Side-chain swaps in a nanobody designed against an archaeal gelsolin-like protein

The target was a gelsolin-like domain-containing protein from Thorarchaeota archaeon.

Target sequence: MATAYQMHDDGTTEEVKFEKSGLSDDGVYCIVDDSSKSIFLWKGRNADVRSKFVGARAASQIRSQHGNGYRVHPIDAGEEPSDFWDSFD

Starting nanobody, numbered sequentially along the chain: DVQLQESGGGLVQAGGSLRLSCAASGSIRSLLFMGWWRQAPGKEREFVARITTSGNTYLADSVKGRFTISIDSAENTLALQMNRLKPEDTAVYYCFAFNLTPYWGQGTQVTVSS

Modelled complex:
């Protein structure tokens, strides 16, 4: 089961519902998939620079607090691997 | 700032059960997740379980099927129900909370005798 966190340009974050239709092109998200031990830093096409920076820092902090084996994978919206949306439990 | 206080540790025979509690206070509305880590003598601290604000849980493979993590949002209390305890579960258990900054409790000793 994946957990999604939305990053805001003021440095705040919040958990959001993870759905393909729920990720905004204006937003930056950290998507934690425990089955693959992956943290996907998903960056919307229109995301501002501050939100991208907040997201990268947040992904690193989340990784450090999730135990061994978690890895951060940056993803730009529209450049997802072809099975990305179908690979989550 | 967030303050965490664990309770419920103790001595128990193998096969027994314990329930750990962690009371959270302070700036808790911004927390992203809470959880438990443990550290056995001579070993590195290891992940046990976590729970998100939406109630999603994840447990380490070594405790799946035996431990359950839950949160009482009305009392801001995190719990770890530990069943079918083994001597290998002997450790100091730390409550953990995260909002891009890690917060740790002081730890509570769990000792499982054979």
């Amino acid at each position: 089961m994946a957990t999604a966190y939305q990053m805001h340009d003021d440095g705040t974050t919040e958990e959001v519902k993870f759905e393909k239709s729920g990720l905004s092109d204006d937003g930056v998200y950290c998507i934690v998939d425990d089955s693959s031990k992956s943290i996907f830093l998903w960056k919307g096409r229109n995301a501002d620079v501050r939100s991208k920076f907040v997201g990268a820092r947040a992904a690193s902090q989340i990784r450090s607090q999730h135990g061994n084996g978690y890895r951060v994978h940056p993803i730009d919206a529209g450049e997802e691997p072809s099975d990305f949306w179908d690979s989550f439990d | 700032d967030v303050q965490l206080q664990e309770s419920g540790g103790g001595l128990v025979q193998a096969g027994g059960s314990l329930r750990l509690s962690c009371a959270a206070s302070g700036s808790i509305r911004s927390l992203l997740f809470m959880g438990w880590w443990r550290q056995a003598p001579g070993k590195e601290r290891e992940f046990v379980a976590r729970i998100t604000t939406s109630g999603n849980t994840y447990l380490a493979d070594s405790v799946k099927g035996r431990f359950t993590i839950s949160i009482d949002s009305a009392e801001n209390t995190l719990a770890l129900q530990m069943n079918r305890l083994k001597p290998e579960d002997t450790a100091v258990y730390y409550c953990f909370a995260f909002n891009l900054t890690p917060y740790w409790g002081q730890g509570t000793q769990v000792t499982v005798s054979s």

All structures and effects on binding described here came from computational prediction, not measurement.

1. The swap T52H fell in the binder's CDR2, where Thr52 hydrogen-bonded to the target's Glu15. Judged against the template, at this point the starting design, it diminished predicted binding. The mutant could not be placed reliably on the target, so its contacts were unknown. A bulky imidazole may have been unable to stand in for the small hydroxyl-bearing side chain.

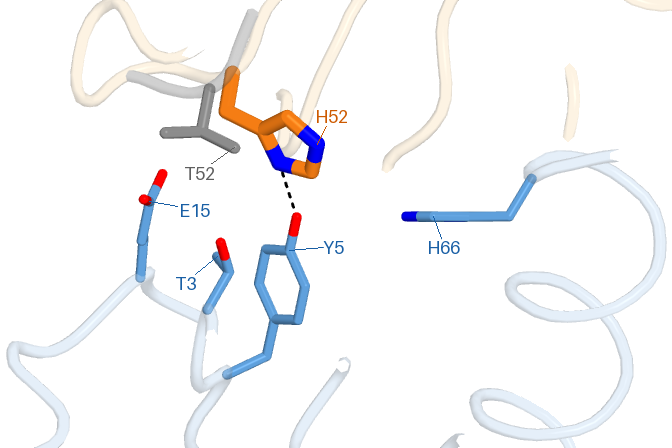
T52H near the target's Thr3, Tyr5, Glu15 and His66, with the old side chain in gray, the new one in orange and target residues in blue. Here and below, any dashes link polar atoms that lie close in one sampled model; the description keeps to bonds found in a majority of the models.

2. L100V shortened a CDR3 leucine that rested against the target's Thr13 and Ala58. The predicted outcome was a decline in binding, and no trustworthy complex emerged. Valine is also hydrophobic, but it branches closer to the backbone and perhaps could not reach both partners.

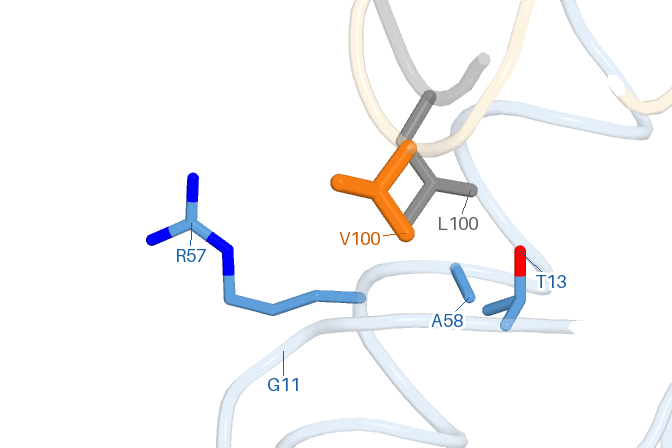
L100V with the target's Gly11, Thr13, Arg57 and Ala58.

3. P102D put a negative charge in CDR3, where Pro102 only grazed the target's Gln65. Neither template nor mutant was predicted to be the better binder. The aspartate brushed the target's Gln61 instead, and the binder's Trp37 lost touch with the target's Gly67. Position 102 seemed peripheral enough to tolerate a charge.

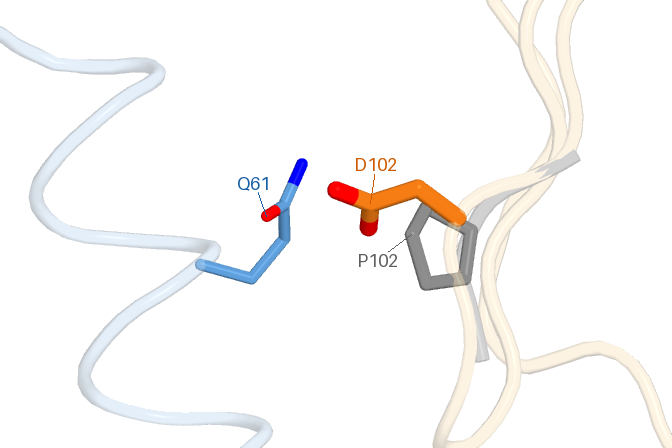
P102D beside the target's Gln61, with the old binder laid onto the new pose.

4. R50T replaced a CDR2 arginine that formed a salt bridge with the target's Asp34, hydrogen-bonded to its His66 and Tyr70, and lay against that histidine. Predicted binding was impaired, and the mutant's position on the target was uncertain. Short, neutral threonine cannot form a salt bridge and probably lacked the reach for the other contacts.

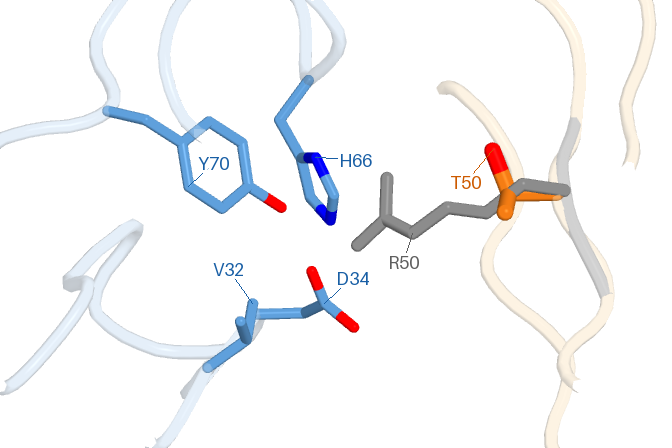
R50T with the target's Val32, Asp34, His66 and Tyr70, the mutant laid onto the earlier design's pose.

5. S54Y enlarged a CDR2 serine that hydrogen-bonded to the target's Glu15 through both backbone and side chain. Relative to the template, it improved predicted binding. Tyr54 kept the backbone bond and spread its ring over the target's Glu15, Val16 and Lys17, while the binder's Leu32 gained contact with the target's Glu14. The broader contact surface probably outweighed the lost serine bond. This mutant became the template.

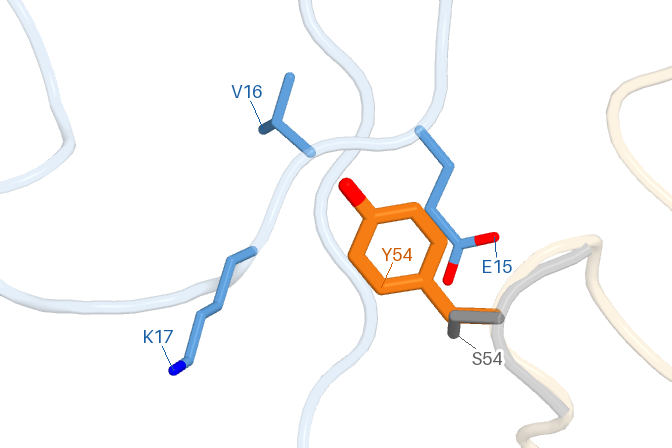
S54Y with the target's Glu15, Val16 and Lys17.

6. L32N made a CDR1 position polar where leucine had nestled against the target's Tyr5, Thr13 and Glu14. The result was a steep decline in predicted binding, with no dependable model of the complex. Asparagine is close to leucine in size, which suggested that this patch of target strand needed a hydrophobic partner. Burying an amide is costly unless new hydrogen bonds replace those it made with water.

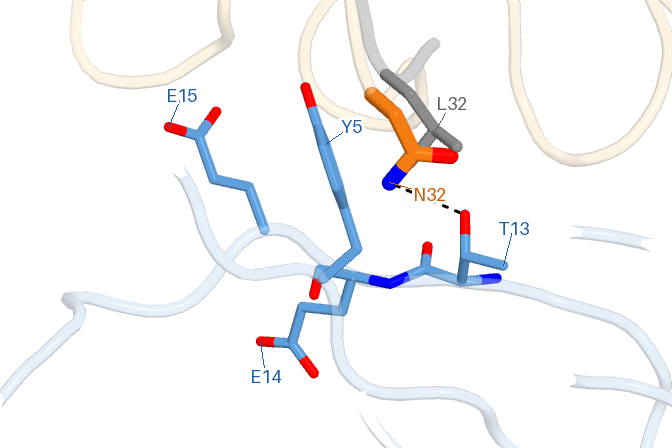
L32N with the target's Tyr5, Thr13, Glu14 and Glu15.

7. P102S exchanged the CDR3 proline, still in faint contact with the target's Gln65, for serine. Template and mutant were predicted to bind about equally well, so the template stayed. Ser102 did hydrogen-bond to that glutamine, but a bond at the edge of an interface competes with water and may have been worth little.

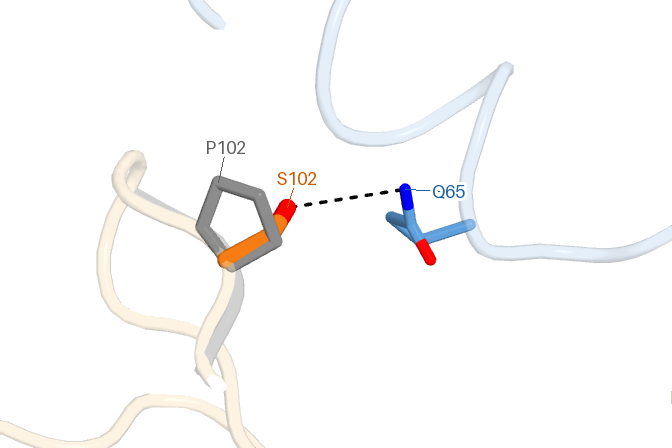
P102S beside the target's Gln65.

8. N56Y altered a CDR2 asparagine that hydrogen-bonded to the target's Thr3. Predicted binding was enhanced. Tyr56 gave up that bond, but lay against the target's Met1 and Asp34 and hydrogen-bonded to the aspartate. Tyrosine likely suited this spot because it offered both a flat face and a hydroxyl at the end of a long side chain. The new template carried S54Y/N56Y.

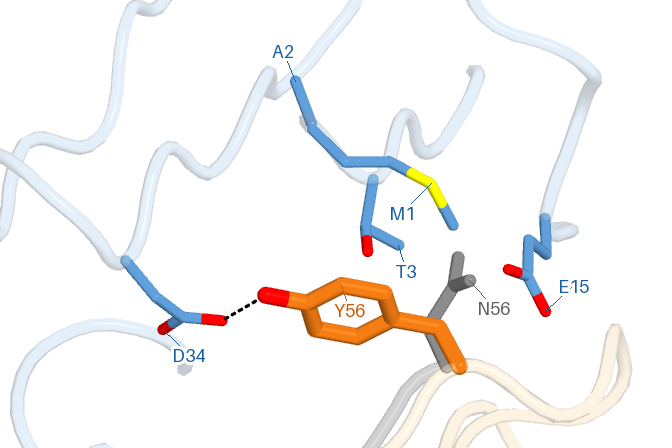
N56Y with the target's Met1, Ala2, Thr3, Glu15 and Asp34.

9. L100N put an amide in place of the CDR3 leucine touching the target's Thr13 and Ala58. Compared with the template, it weakened predicted binding. Asn100 hydrogen-bonded to the target's Thr13 and the backbone of its Gly11, but no longer rested on Ala58. Together with the valine mutant, this suggested that the site needed both leucine's reach and its nonpolar surface, and that polar bonds did not compensate.

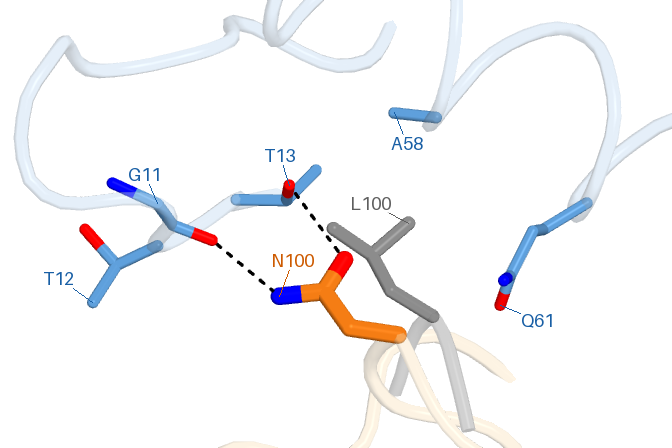
L100N with the target's Gly11, Thr12, Thr13, Ala58 and Gln61.

10. P102S was made on the S54Y/N56Y template, whose Pro102 likewise just skimmed the target's Gln65. The predicted outcome was essentially no change. Ser102 again hydrogen-bonded to that glutamine, and the backbone of the binder's Leu100 gained a bond to the target's Gln61. These additions apparently counted for little, and the proline was kept.

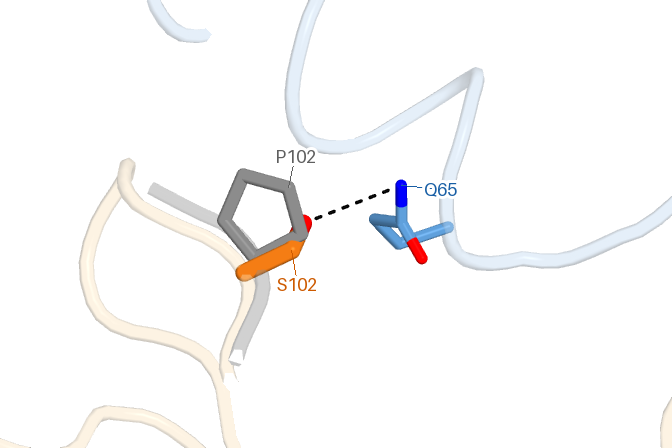
P102S on the updated template, beside the target's Gln65.

11. T53S removed a methyl group from a CDR2 threonine that hydrogen-bonded to the target's Glu15 through backbone and side chain. The prediction favored neither version, and Thr53 stayed. Serine preserved the same bonds, so the methyl group appeared dispensable.

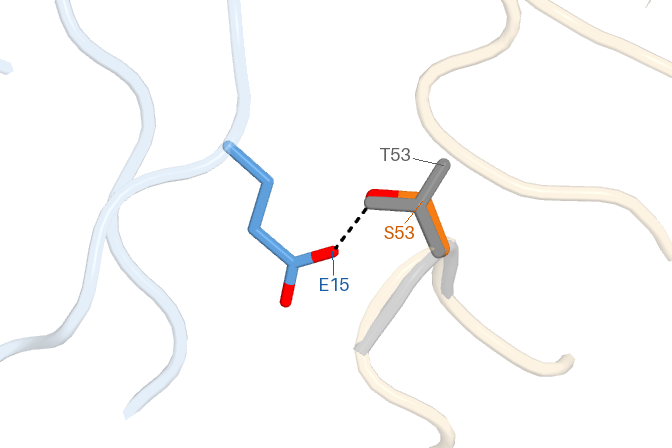
T53S beside the target's Glu15.

12. F98W enlarged the CDR3 ring that sat against Gln61, Ile62 and Gln65 on a target helix. A severe impairment of predicted binding followed. Trp98 touched the target's Ala58, Gln61 and Ile62 and hydrogen-bonded to Gln61, as did the backbone of the binder's Leu100, but it lost Gln65. The contacts alone did not explain so large a drop. The bigger ring may have fitted the helix surface poorly.

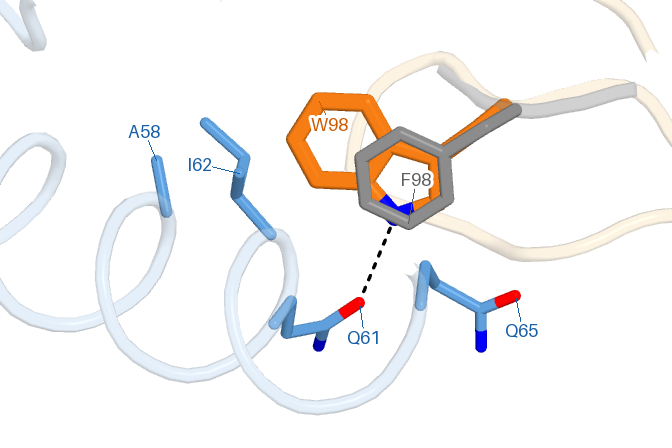
F98W with the target's Ala58, Gln61, Ile62 and Gln65.

13. F98H gave the same binder position a smaller, more polar ring in place of the phenylalanine on the target's Gln61, Ile62 and Gln65. Against the template, it reduced predicted binding. His98 still met the glutamines but lost the hydrophobic contact with Ile62. Of the three rings tried, only phenylalanine spanned this whole patch, probably because both its size and its nonpolar character matched.

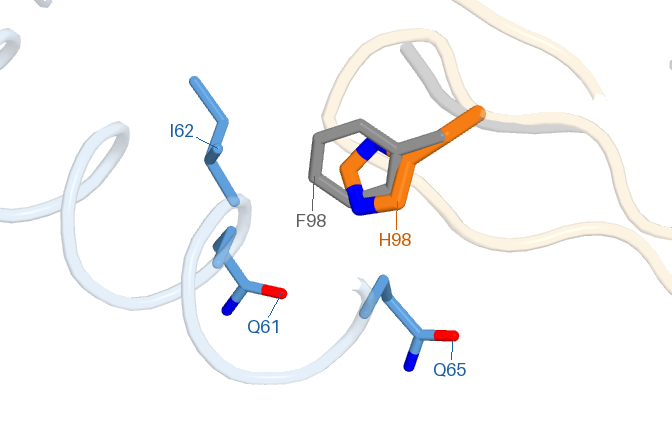
F98H with the target's Gln61, Ile62 and Gln65.

14. Y54A removed the CDR2 ring that covered the target's Glu15, Val16 and Lys17. Predicted binding declined. Ala54 retained only the backbone hydrogen bond to Glu15, supporting the inference that the ring's contacts had produced the earlier gain.

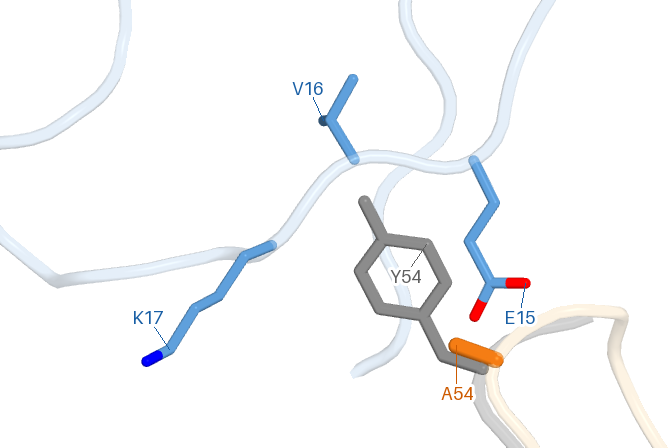
Y54A with the target's Glu15, Val16 and Lys17.

15. T52I replaced the CDR2 threonine that hydrogen-bonded to the target's Glu15 with a residue that branches similarly but has no hydroxyl. The template was predicted to be by far the better binder, and the mutant found no convincing placement. As with histidine, both added bulk and loss of the hydroxyl could have been responsible, and these mutants did not separate the two.

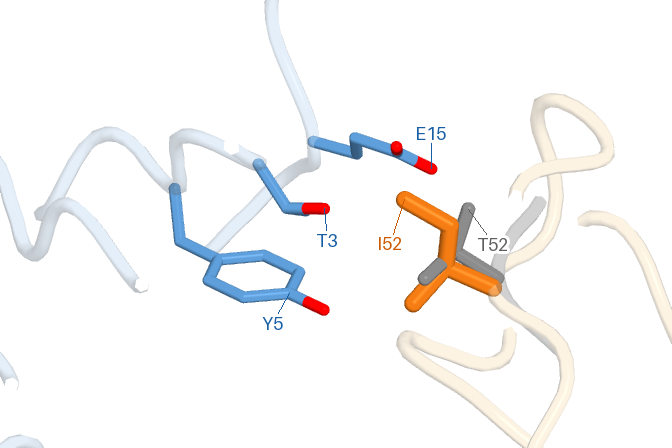
T52I with the target's Thr3, Tyr5 and Glu15, the mutant laid onto the earlier design's pose.

16. Y54F took only the hydroxyl from the binder tyrosine lying over the target's Glu15, Val16 and Lys17. There was no net effect on predicted binding. Phe54 made the same contacts, including the backbone bond to Glu15, so the ring seemed to matter more than the hydroxyl. Tyr54 remained in the template.

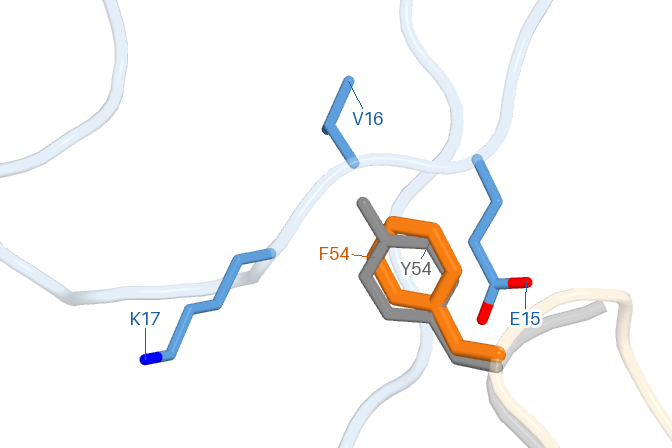
Y54F with the target's Glu15, Val16 and Lys17.

17. P102L placed a larger hydrophobic side chain where the binder's proline lightly touched the target's Gln65. Measured against the template's prediction, binding was diminished. Leu102 settled against Gln65, and the backbone of the binder's Leu100 bonded to the target's Gln61, but the binder's Phe96 lost contact with Gln65. Since aspartate and serine had been tolerated, leucine's bulk may have disturbed the neighboring side chains.

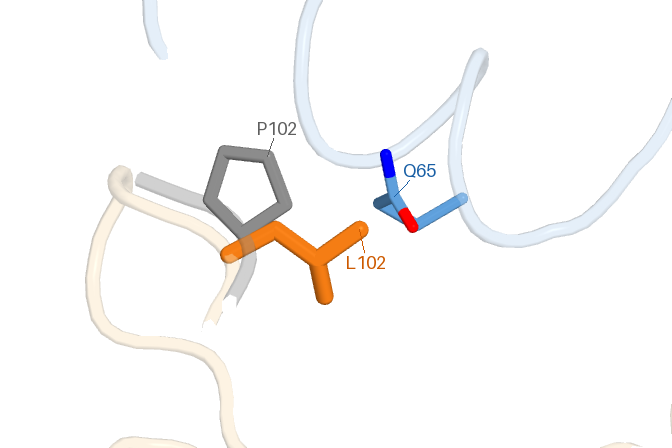
P102L beside the target's Gln65.

18. F96L trimmed the CDR3 phenylalanine that leaned on the target's Gln65. The predicted outcome was an improvement. Leu96 itself hardly reached that glutamine, but the binder's Pro102 now sat against it, and the binder's Tyr54 gained a hydrogen bond to the backbone of the target's Glu15. The benefit was probably indirect, with the smaller side chain letting the binder seat more closely. The template became S54Y/N56Y/F96L.

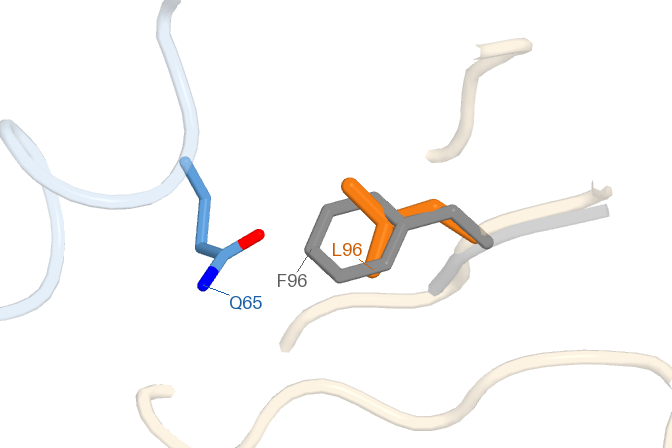
F96L beside the target's Gln65.

19. Y54R introduced a positive charge in place of the CDR2 tyrosine that hydrogen-bonded to the target's Glu15 and covered Glu15, Val16 and Lys17. Of the two, the template was predicted to bind much better. Arg54 touched the same residues but formed no salt bridge and lost the newly gained bond to the Glu15 backbone. Elsewhere, the binder's Tyr56 lost its bond to the target's Asp34, and its Phe33 left the target's His66. The framework also shifted: the binder's Trp37 left the target's Gly67 and bonded to the Gln65 backbone, and both it and the binder's Phe47 met His66. A flexible cation near the target's Lys17 may have substituted poorly for a flat ring, unsettling the wider interface.

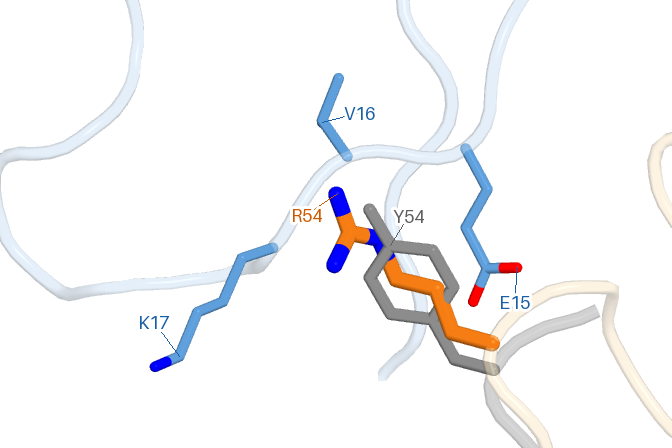
Y54R with the target's Glu15, Val16 and Lys17.

The best design overall carried S54Y/N56Y/F96L. It was predicted to bind far better than the starting nanobody, and its interface was modelled with confidence.

Final sequence: DVQLQESGGGLVQAGGSLRLSCAASGSIRSLLFMGWWRQAPGKEREFVARITTYGYTYLADSVKGRFTISIDSAENTLALQMNRLKPEDTAVYYCLAFNLTPYWGQGTQVTVSS

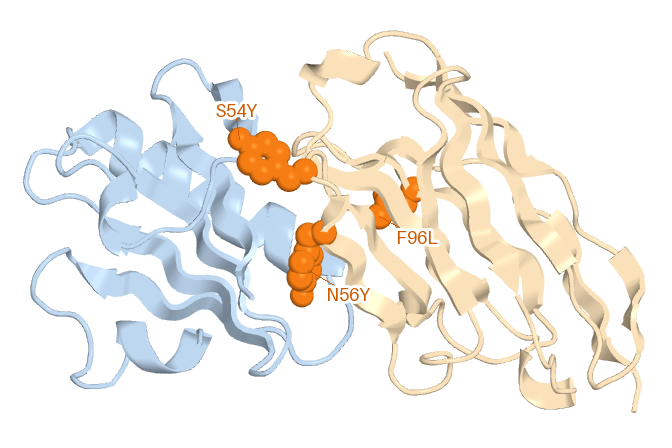
The final complex, with the target in pale blue, the binder in pale orange and the side chains that differ from the start as orange spheres.

Around the target's Glu15, the predictions favored a CDR2 with threonine at 52, threonine or serine at 53, and an aromatic ring, tyrosine or phenylalanine, at 54 to cover Glu15, Val16 and Lys17. At the target's Asp34, they favored the binder's Arg50 for its salt bridge and Tyr56 for its ring and hydrogen bond. The binder's Tyr58 also touched that aspartate but was never varied.

Elsewhere, the predictions favored closely fitted hydrophobic side chains on the binder: Leu32 against the target's Tyr5, Thr13 and Glu14, Phe98 against its Gln61, Ile62 and Gln65, and Leu100 against its Thr13, Ala58 and Ile62. Near the target's Gln65, leucine was preferred to phenylalanine at binder position 96, while 102 accepted proline, serine or aspartate. The binder's Phe33 and Trp37 also contacted this region but went untested.

The changes to avoid, by these predictions, were polar replacements at binder positions 32, 98 and 100, threonine at 50, extra bulk at 52, 98 or 102, a shorter side chain at 100, and alanine or arginine at 54. Added hydrogen bonds did not make up for a poorer fit.